Reshaping an antibody interface against a Methylobacterium DUF6894 protein

An aspartate on a helix stood out in this site, ringed by aromatic, hydroxyl and basic side chains from an antibody Fv. It belonged to the target, a DUF6894 family protein from an unclassified Methylobacterium. Nothing was measured here: all structures and outcomes came from a predictive model.

Target sequence: MPLYFFDVYDGIMQLDEEGTECADLQAARLVAKQLLPNIARDELSQSADSHIYAVVVSDADHCPVYTVSLTVIGLWIIR

Starting antibody: VH: EVQLVESGGGLVKPGGSLRLSCAASGYSIRLFFTHWVRQAPGKGLEWIGYIFPIRNSIHYNEKFKTRFTISVDKAKNSAYLQMNSLRAEDTAVYYCTRDSDPSYALAYWGQGTLVTVSS VL: DIQMTQSPSSLSASVGDRVTITCRASEDIDDDLAWYQQKPGKVPKLLIYDADTLETGVPSRFSGTGSGTDYTLTISSLQPEDVATYFCQQYYSKVYTFGQGTKLEIK

Folding the sequences together gives this model.
Amino acid sequence: MPLYFFDVYDGIMQLDEEGTECADLQAARLVAKQLLPNIARDELSQSADSHIYAVVVSDADHCPVYTVSLTVIGLWIIR
Amino acid sequence: EVQLVESGGGLVKPGGSLRLSCAASGYSIRLFFTHWVRQAPGKGLEWIGYIFPIRNSIHYNEKFKTRFTISVDKAKNSAYLQMNSLRAEDTAVYYCTRDSDPSYALAYWGQGTLVTVSS
Amino acid sequence: DIQMTQSPSSLSASVGDRVTITCRASEDIDDDLAWYQQKPGKVPKLLIYDADTLETGVPSRFSGTGSGTDYTLTISSLQPEDVATYFCQQYYSKVYTFGQGTKLEIK
């Protein structure tokens, strides 16, 4: 199975040096989308009104092929 | 196809140490929360802690934090529970477990490994 | 830590009975509640997550209800294979806690 790399951004970029075997790009895409909620849940102590979490999927040649992000934007609704 | 297999249990004297292993297959351990849970003979379930490897995040039940250490070897797709300064009350079956998508409930359980702490 | 208290501690019922087990959390856990079944000599098995959602492969006679601090597991018609100890567990906090268990037996 092809090897894909899942770099994670949660305020700093953490490079995936090991990779994960996935059947194809659609499988790698699903892994990336599953990974975002786990990252967000684990960072429960962050209370800033803006957070960005992202996963960048790269192929075996380390070429980026997919990205997905989760953005939290808190705004007071006054006026 | 998601499987967890614990190993490394056995008989150990009080004050001793033991390292339990949890071999994961069918998924990458790096991407999920891996939990350790124990059950003393005839007793209920007791949560020990979890590790989320991609963030290097580890959380413990305070009861165990000074004596137990959770770690991962990503290359072996395995988690470990290092137990030090063992006591008779640590006698239990030890499970590794994994959360499921879409919940964080413990959907996958290994068969358990028995640790007996006795003179 | 969030304390989880189950009631009753043990229970005997007849085949076909409706069985109810309750679980109370020491604070609001926002439906982050699981129920587990452990048959004698077996490993725990997830039955219900998010208070009311059945895990795949769990018989429909099992159901979960509740909100806030009070949650209930119901078996609509008890079967012989339902002899087990049942545990509730919260995952609202990063520090997971289990109830003490409810041992269910057949009369």

Numbering runs sequentially along each chain, without an antibody numbering scheme. Antibody residues are marked VH or VL, and unmarked residues belong to the target.

At the start, that aspartate, D42, formed hydrogen bonds with VH Y50 and VH S57 and a salt bridge with VH R55. Nearby, VH F52 lay against L35, N38 and I39, while VH Y104 engaged N38 and R41. Each variant was compared with the baseline, the best design up to that point.

The first variant, VH F52I/I54V, was expected to reduce affinity. VH F52 had covered L35, N38, I39 and D42, and VH I54 had rested on V8 and L35. Smaller side chains may have left this partly hydrophobic patch underfilled, but the model could not place the variant reliably. Both swaps were dropped.

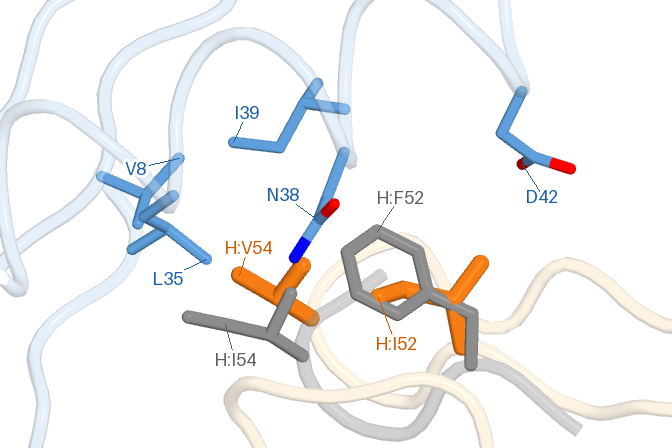
VH F52I/I54V is shown near V8, L35, N38, I39 and D42, with old side chains in gray, new ones in orange and target residues in blue. Here and below, any dashes link polar atoms that lie close in one sampled model; only those that persist from model to model count as bonds in the text.

With VH D101N, predicted affinity was essentially unchanged. The aspartate had only grazed Q34, whereas the asparagine leaned on it and hydrogen bonded to its backbone and to N38. VH R30 gained a bond to the G19 backbone, but VH I54 lost contact with V8. The new bonds brought no clear benefit, and the baseline stood.

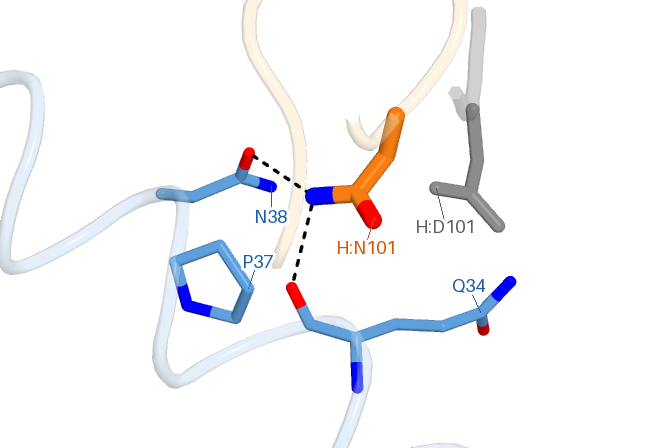
VH D101N is shown beside target Q34, P37 and N38.

VH Y104F left the antibody about as likely to bind, by the model. Removing the hydroxyl cost a hydrogen bond to N38, but the ring packed against N38 and R41, and VL Y96 settled onto R41. Packing may have offset the lost bond. The tyrosine was retained.

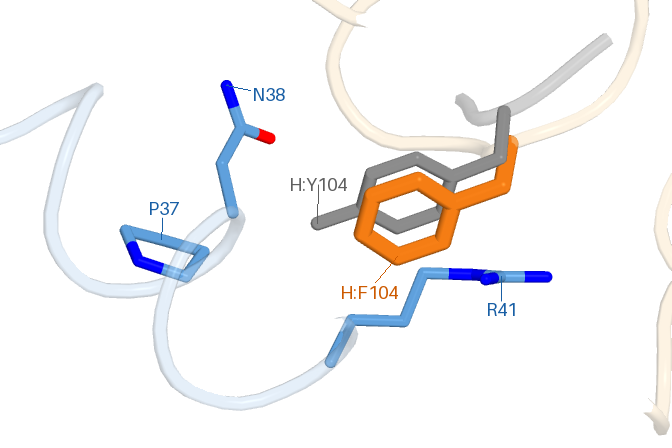
VH Y104F appears with target P37, N38 and R41.

For VH L31I/S57D, predicted affinity decreased. VH L31 had touched L35 and bonded through its backbone to N38, while VH S57 had bonded to D42. No dependable pose emerged, though placing a carboxylate beside D42 would plausibly cause repulsion. The pair was discarded.

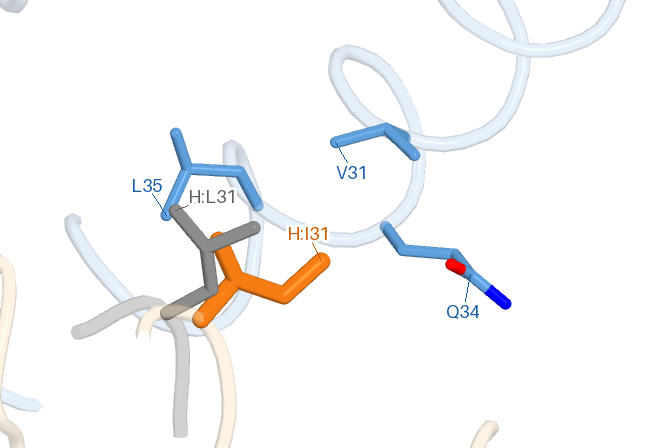
VH L31I is drawn with target V31, Q34 and L35.

Combining VH F52H with VL Y96R made binding far less likely, by the model, and neither swap was kept. Histidine offered a smaller, more polar ring to L35 and I39. Arginine put a positive charge where VL Y96 had brushed the positive R41. Either could have hurt, but the new contacts were too uncertain to tell.

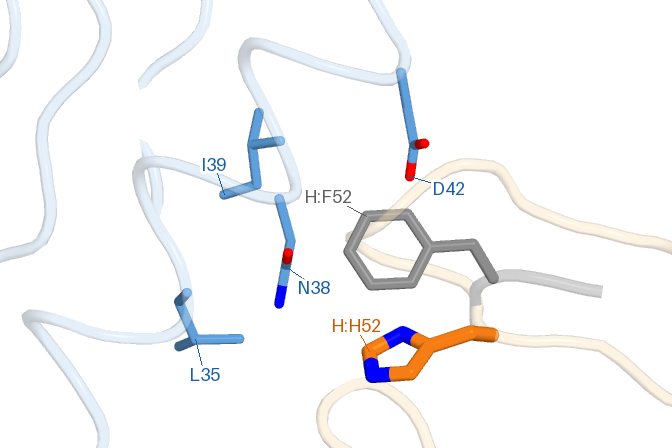
VH F52H is shown among target L35, N38, I39 and D42.

VH F52Y/R55I was expected to enhance affinity and became the baseline. VH R55 had formed salt bridges with D10, D42 and E43; isoleucine gave these up but packed against all of those residues and I39. VH Y52 kept ring contact with N38 and I39, though not with L35 or D42. Elsewhere, VH N56 gained a hydrogen bond to Q14 and VH Y104 packed against N38, while VH L31 lost its bond to N38. Neither swap could be credited alone, but this acidic patch apparently did not require a positive partner.

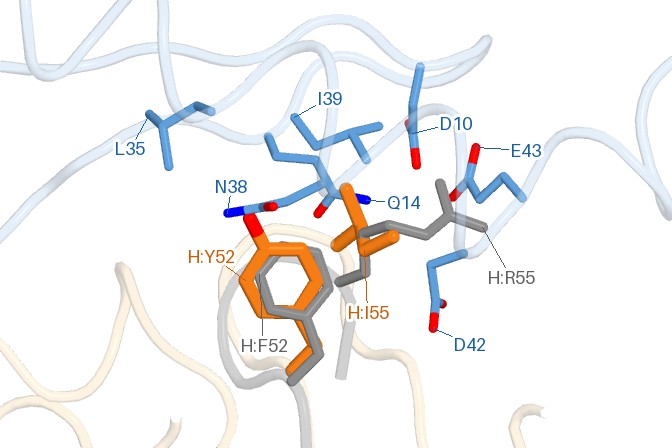
VH F52Y/R55I is shown with target D10, Q14, L35, N38, I39, D42 and E43.

VH N56E/S57D sharply decreased predicted affinity and was set aside. The old side chains had hydrogen bonded to Q14 and D42, respectively. Their replacements brought negative charge toward an already acidic surface, a likely source of repulsion, although the variant had no trustworthy pose.

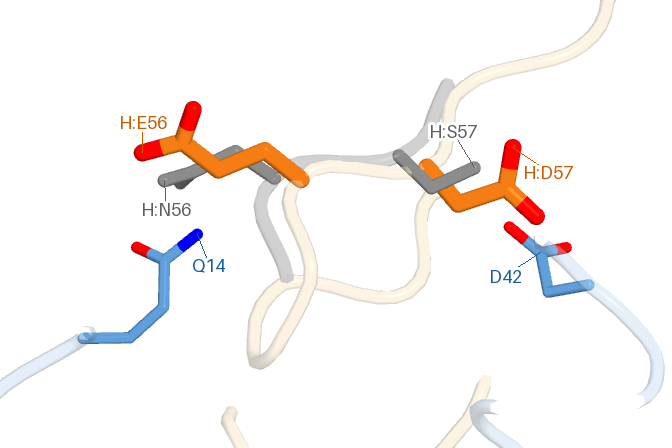
VH N56E/S57D is laid onto the earlier design's pose, beside target Q14 and D42.

Pairing VH I55L with VL Y92W was expected to reduce affinity greatly, so the baseline held. VH I55 had fitted against D10, I39, D42 and E43, while VL Y92 had scarcely reached R41. Altered branching or the bulkier ring might have spoiled the fit, but no reliable structure was available to distinguish them.

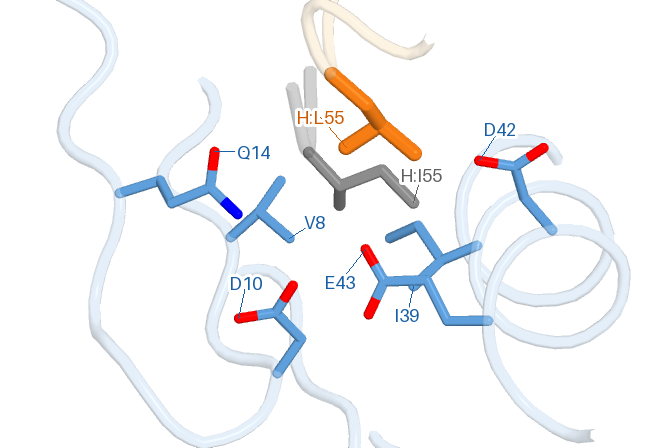
VH I55L appears among target V8, D10, Q14, I39, D42 and E43.

With VH F33T/Y104W, the antibody was much less likely to bind, by the model, and its placement became uncertain. Both original rings had lain against N38, with VH Y104 also bonding to it and contacting R41. Removing one ring while enlarging the other probably disturbed the fit around N38. The swaps were rejected.

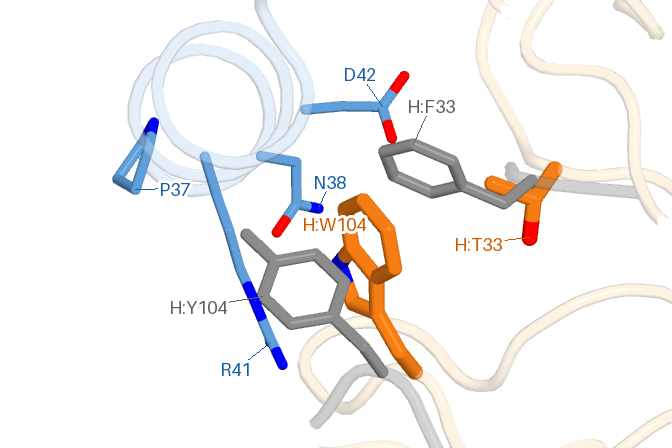
VH F33T/Y104W is drawn with target P37, N38, R41 and D42.

VH H59N together with VL K94S lowered predicted affinity and was not carried forward. VH position 59 only skimmed D42 and Q46 with either side chain. VL K94, however, had packed against D42 and bonded to its backbone, whereas serine merely brushed S45. Losing the lysine's reach seemed the likelier cause, though it was not tested alone.

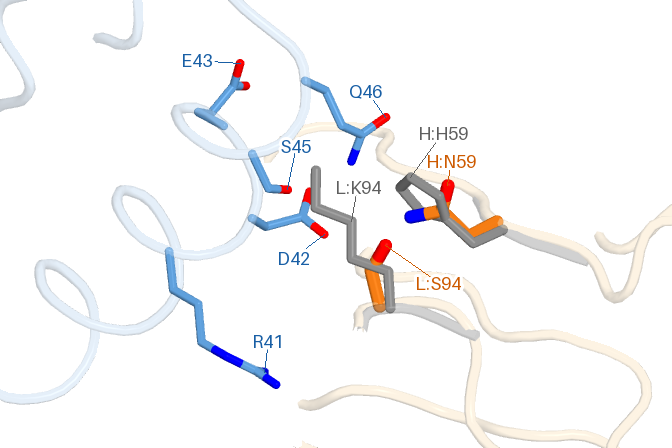
VH H59N and VL K94S are shown near target R41, D42, E43, S45 and Q46.

After VH R30I/L31M, predicted affinity fell steeply, and the baseline stayed. VH R30 had made a salt bridge with D16 and hydrogen bonds to the backbones of F6 and Q14, while VH L31 had rested on T20 and L35. An isoleucine side chain cannot supply those polar links, which may explain why no convincing pose was found, although methionine could also have contributed.

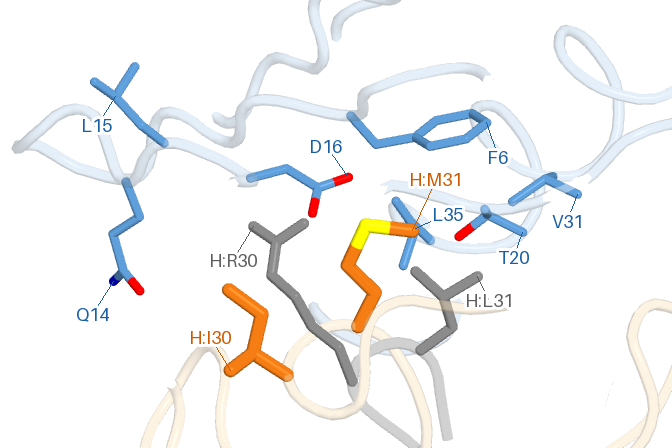
VH R30I/L31M appears with target F6, Q14, D16, T20 and L35.

The single swap VH S28T increased predicted affinity and entered the baseline. Serine had hardly met T20, a loop residue, whereas threonine both hydrogen bonded to it and packed against it. The added methyl group probably supplied contact surface while helping to orient the hydroxyl.

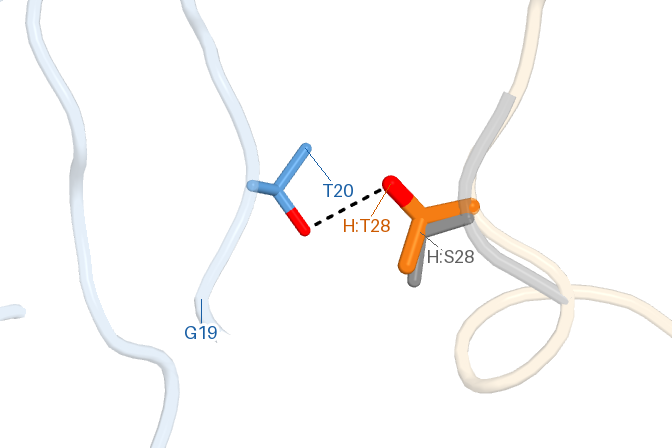
VH S28T is shown beside target G19 and T20.

VH Y52F/Y104F made binding less likely, by the model, so both tyrosines remained. The rings still packed around N38, and some packing was gained at D42 and Q34. However, the bond from VH position 104 to N38 disappeared, as did those from VH T28 to T20 and VH R30 to the Q14 backbone, and VH I55 left D10. VH Y104F alone had been neutral, which hinted that the VH Y52 hydroxyl mattered, but that comparison used an earlier baseline.

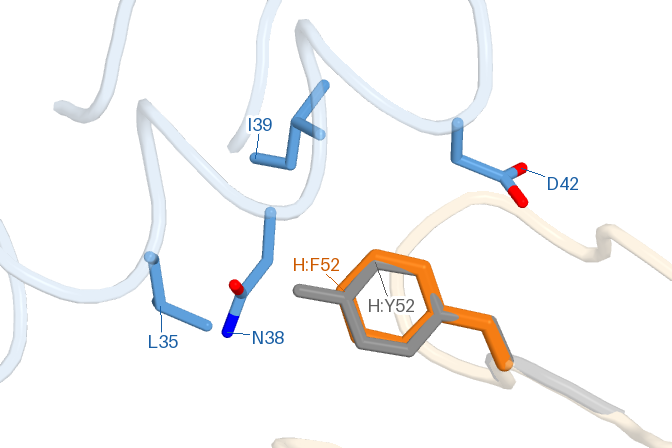
VH Y52F is drawn with target L35, N38, I39 and D42.

VH I54N/S57R was expected to reduce affinity severely and was abandoned. Asparagine replaced a hydrophobic contact with V8 and L35, and arginine replaced the small hydroxyl side chain bonded to D42. Arginine may have been too large despite its complementary charge, though the model offered no firm pose to confirm this.

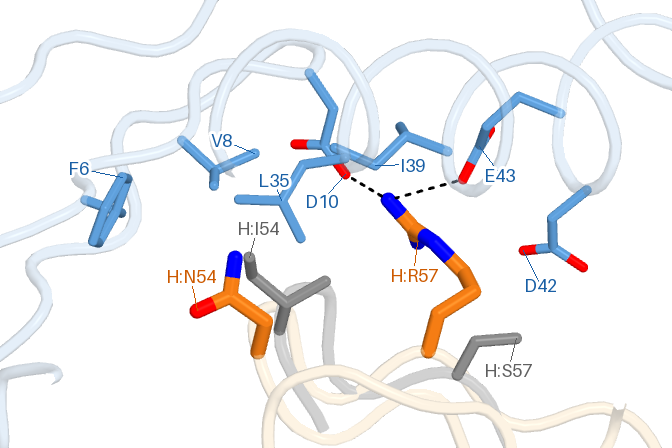
VH I54N/S57R is shown near target F6, V8, D10, L35, I39, D42 and E43.

For VH F33Y/I54T, predicted affinity increased, giving a new baseline. VH Y33 kept its packing on N38, extended it to D42, and hydrogen bonded to both D42 and the N38 backbone. VH T54 held on to V8 but released L35. Around them, VH Y52 bonded to N38, VL Y96 bonded to R41 and VH S57 packed against D42. Contacts from VH Y52 to I39, VH I55 to D42 and VH N56 to Q14 were lost. The richer polar network plausibly drove the gain, but the swaps were not separated.

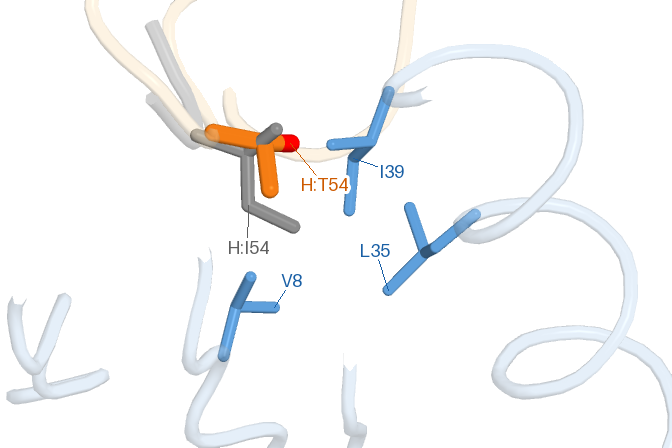
VH I54T appears beside target V8, L35 and I39.

VH Y33H/Y104L brought a large decrease in predicted affinity and was not adopted. Histidine still engaged D42 and leucine still touched R41, but both positions lost hold of N38. The bonds from VH Y52 to N38 and VL Y96 to R41 also vanished. New packing at I39 and E18 apparently could not compensate.

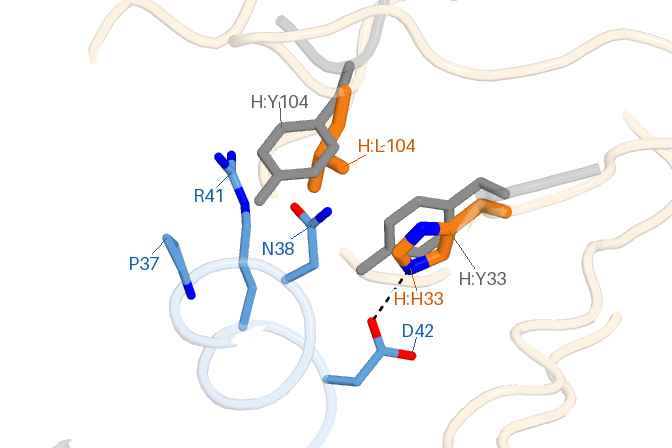
VH Y33H/Y104L is shown with target P37, N38, R41 and D42.

VH Y52A/I55G left the antibody far less likely to bind, by the model, and was discarded. Alanine touched D42 in place of the tyrosine's grip on N38, and glycine kept no stable contact where isoleucine had covered D10, I39 and E43. The antibody shifted, moving VH T28 from T20 toward D16 and E18 and costing VH R30 its bond to the F6 backbone. The removed side chains had probably helped to seat the whole interface.

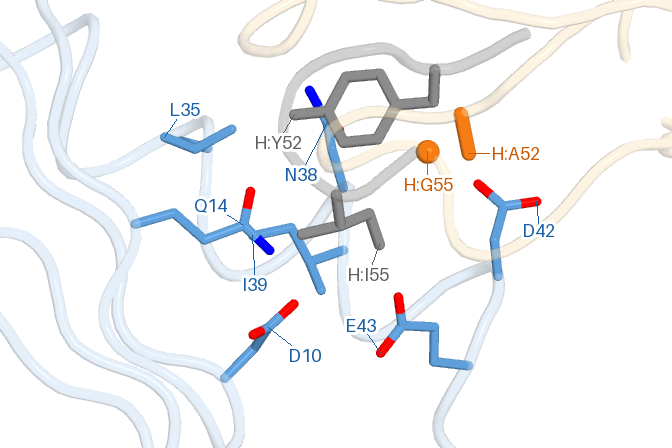
VH Y52A/I55G is drawn among target D10, N38, I39, D42 and E43.

The best design overall carried VH S28T/F33Y/F52Y/I54T/R55I with VL unchanged. Its predicted affinity was far greater than that of the starting antibody, and its interface was modelled with moderate confidence.

Final antibody: VH: EVQLVESGGGLVKPGGSLRLSCAASGYTIRLFYTHWVRQAPGKGLEWIGYIYPTINSIHYNEKFKTRFTISVDKAKNSAYLQMNSLRAEDTAVYYCTRDSDPSYALAYWGQGTLVTVSS VL: DIQMTQSPSSLSASVGDRVTITCRASEDIDDDLAWYQQKPGKVPKLLIYDADTLETGVPSRFSGTGSGTDYTLTISSLQPEDVATYFCQQYYSKVYTFGQGTKLEIK

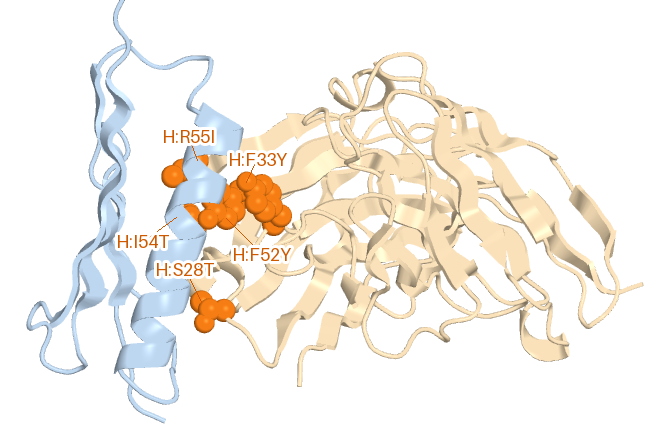
The whole final complex shows the target in pale blue and the antibody in pale orange, with side chains that differ from the start as orange spheres.

The predictions favored a binder that surrounded the target's helical N38, R41 and D42 with aromatic rings and hydrogen bond partners. Tyrosines at VH 33, 50, 52 and 104 and VL 96 filled that role, although phenylalanine was tolerated at VH 104 in the starting design. A small serine at VH 57 and a long lysine at VL 94 completed the hold on D42. Beyond this core, the model preferred isoleucine at VH 55 over I39 and its acidic neighbors, threonine at VH 28 against T20, and arginine at VH 30 against D16, with leucine beside it at VH 31. It accepted isoleucine or threonine at VH 54 against V8.

The predictions disfavored charged side chains at VH 57, smaller replacements for the rings at VH 33 and 52, and changes of size at VH 104. These warnings came from paired swaps, so they were firmer as a pattern than for any single position: avoid uncovering N38, and avoid adding negative charge beside D42.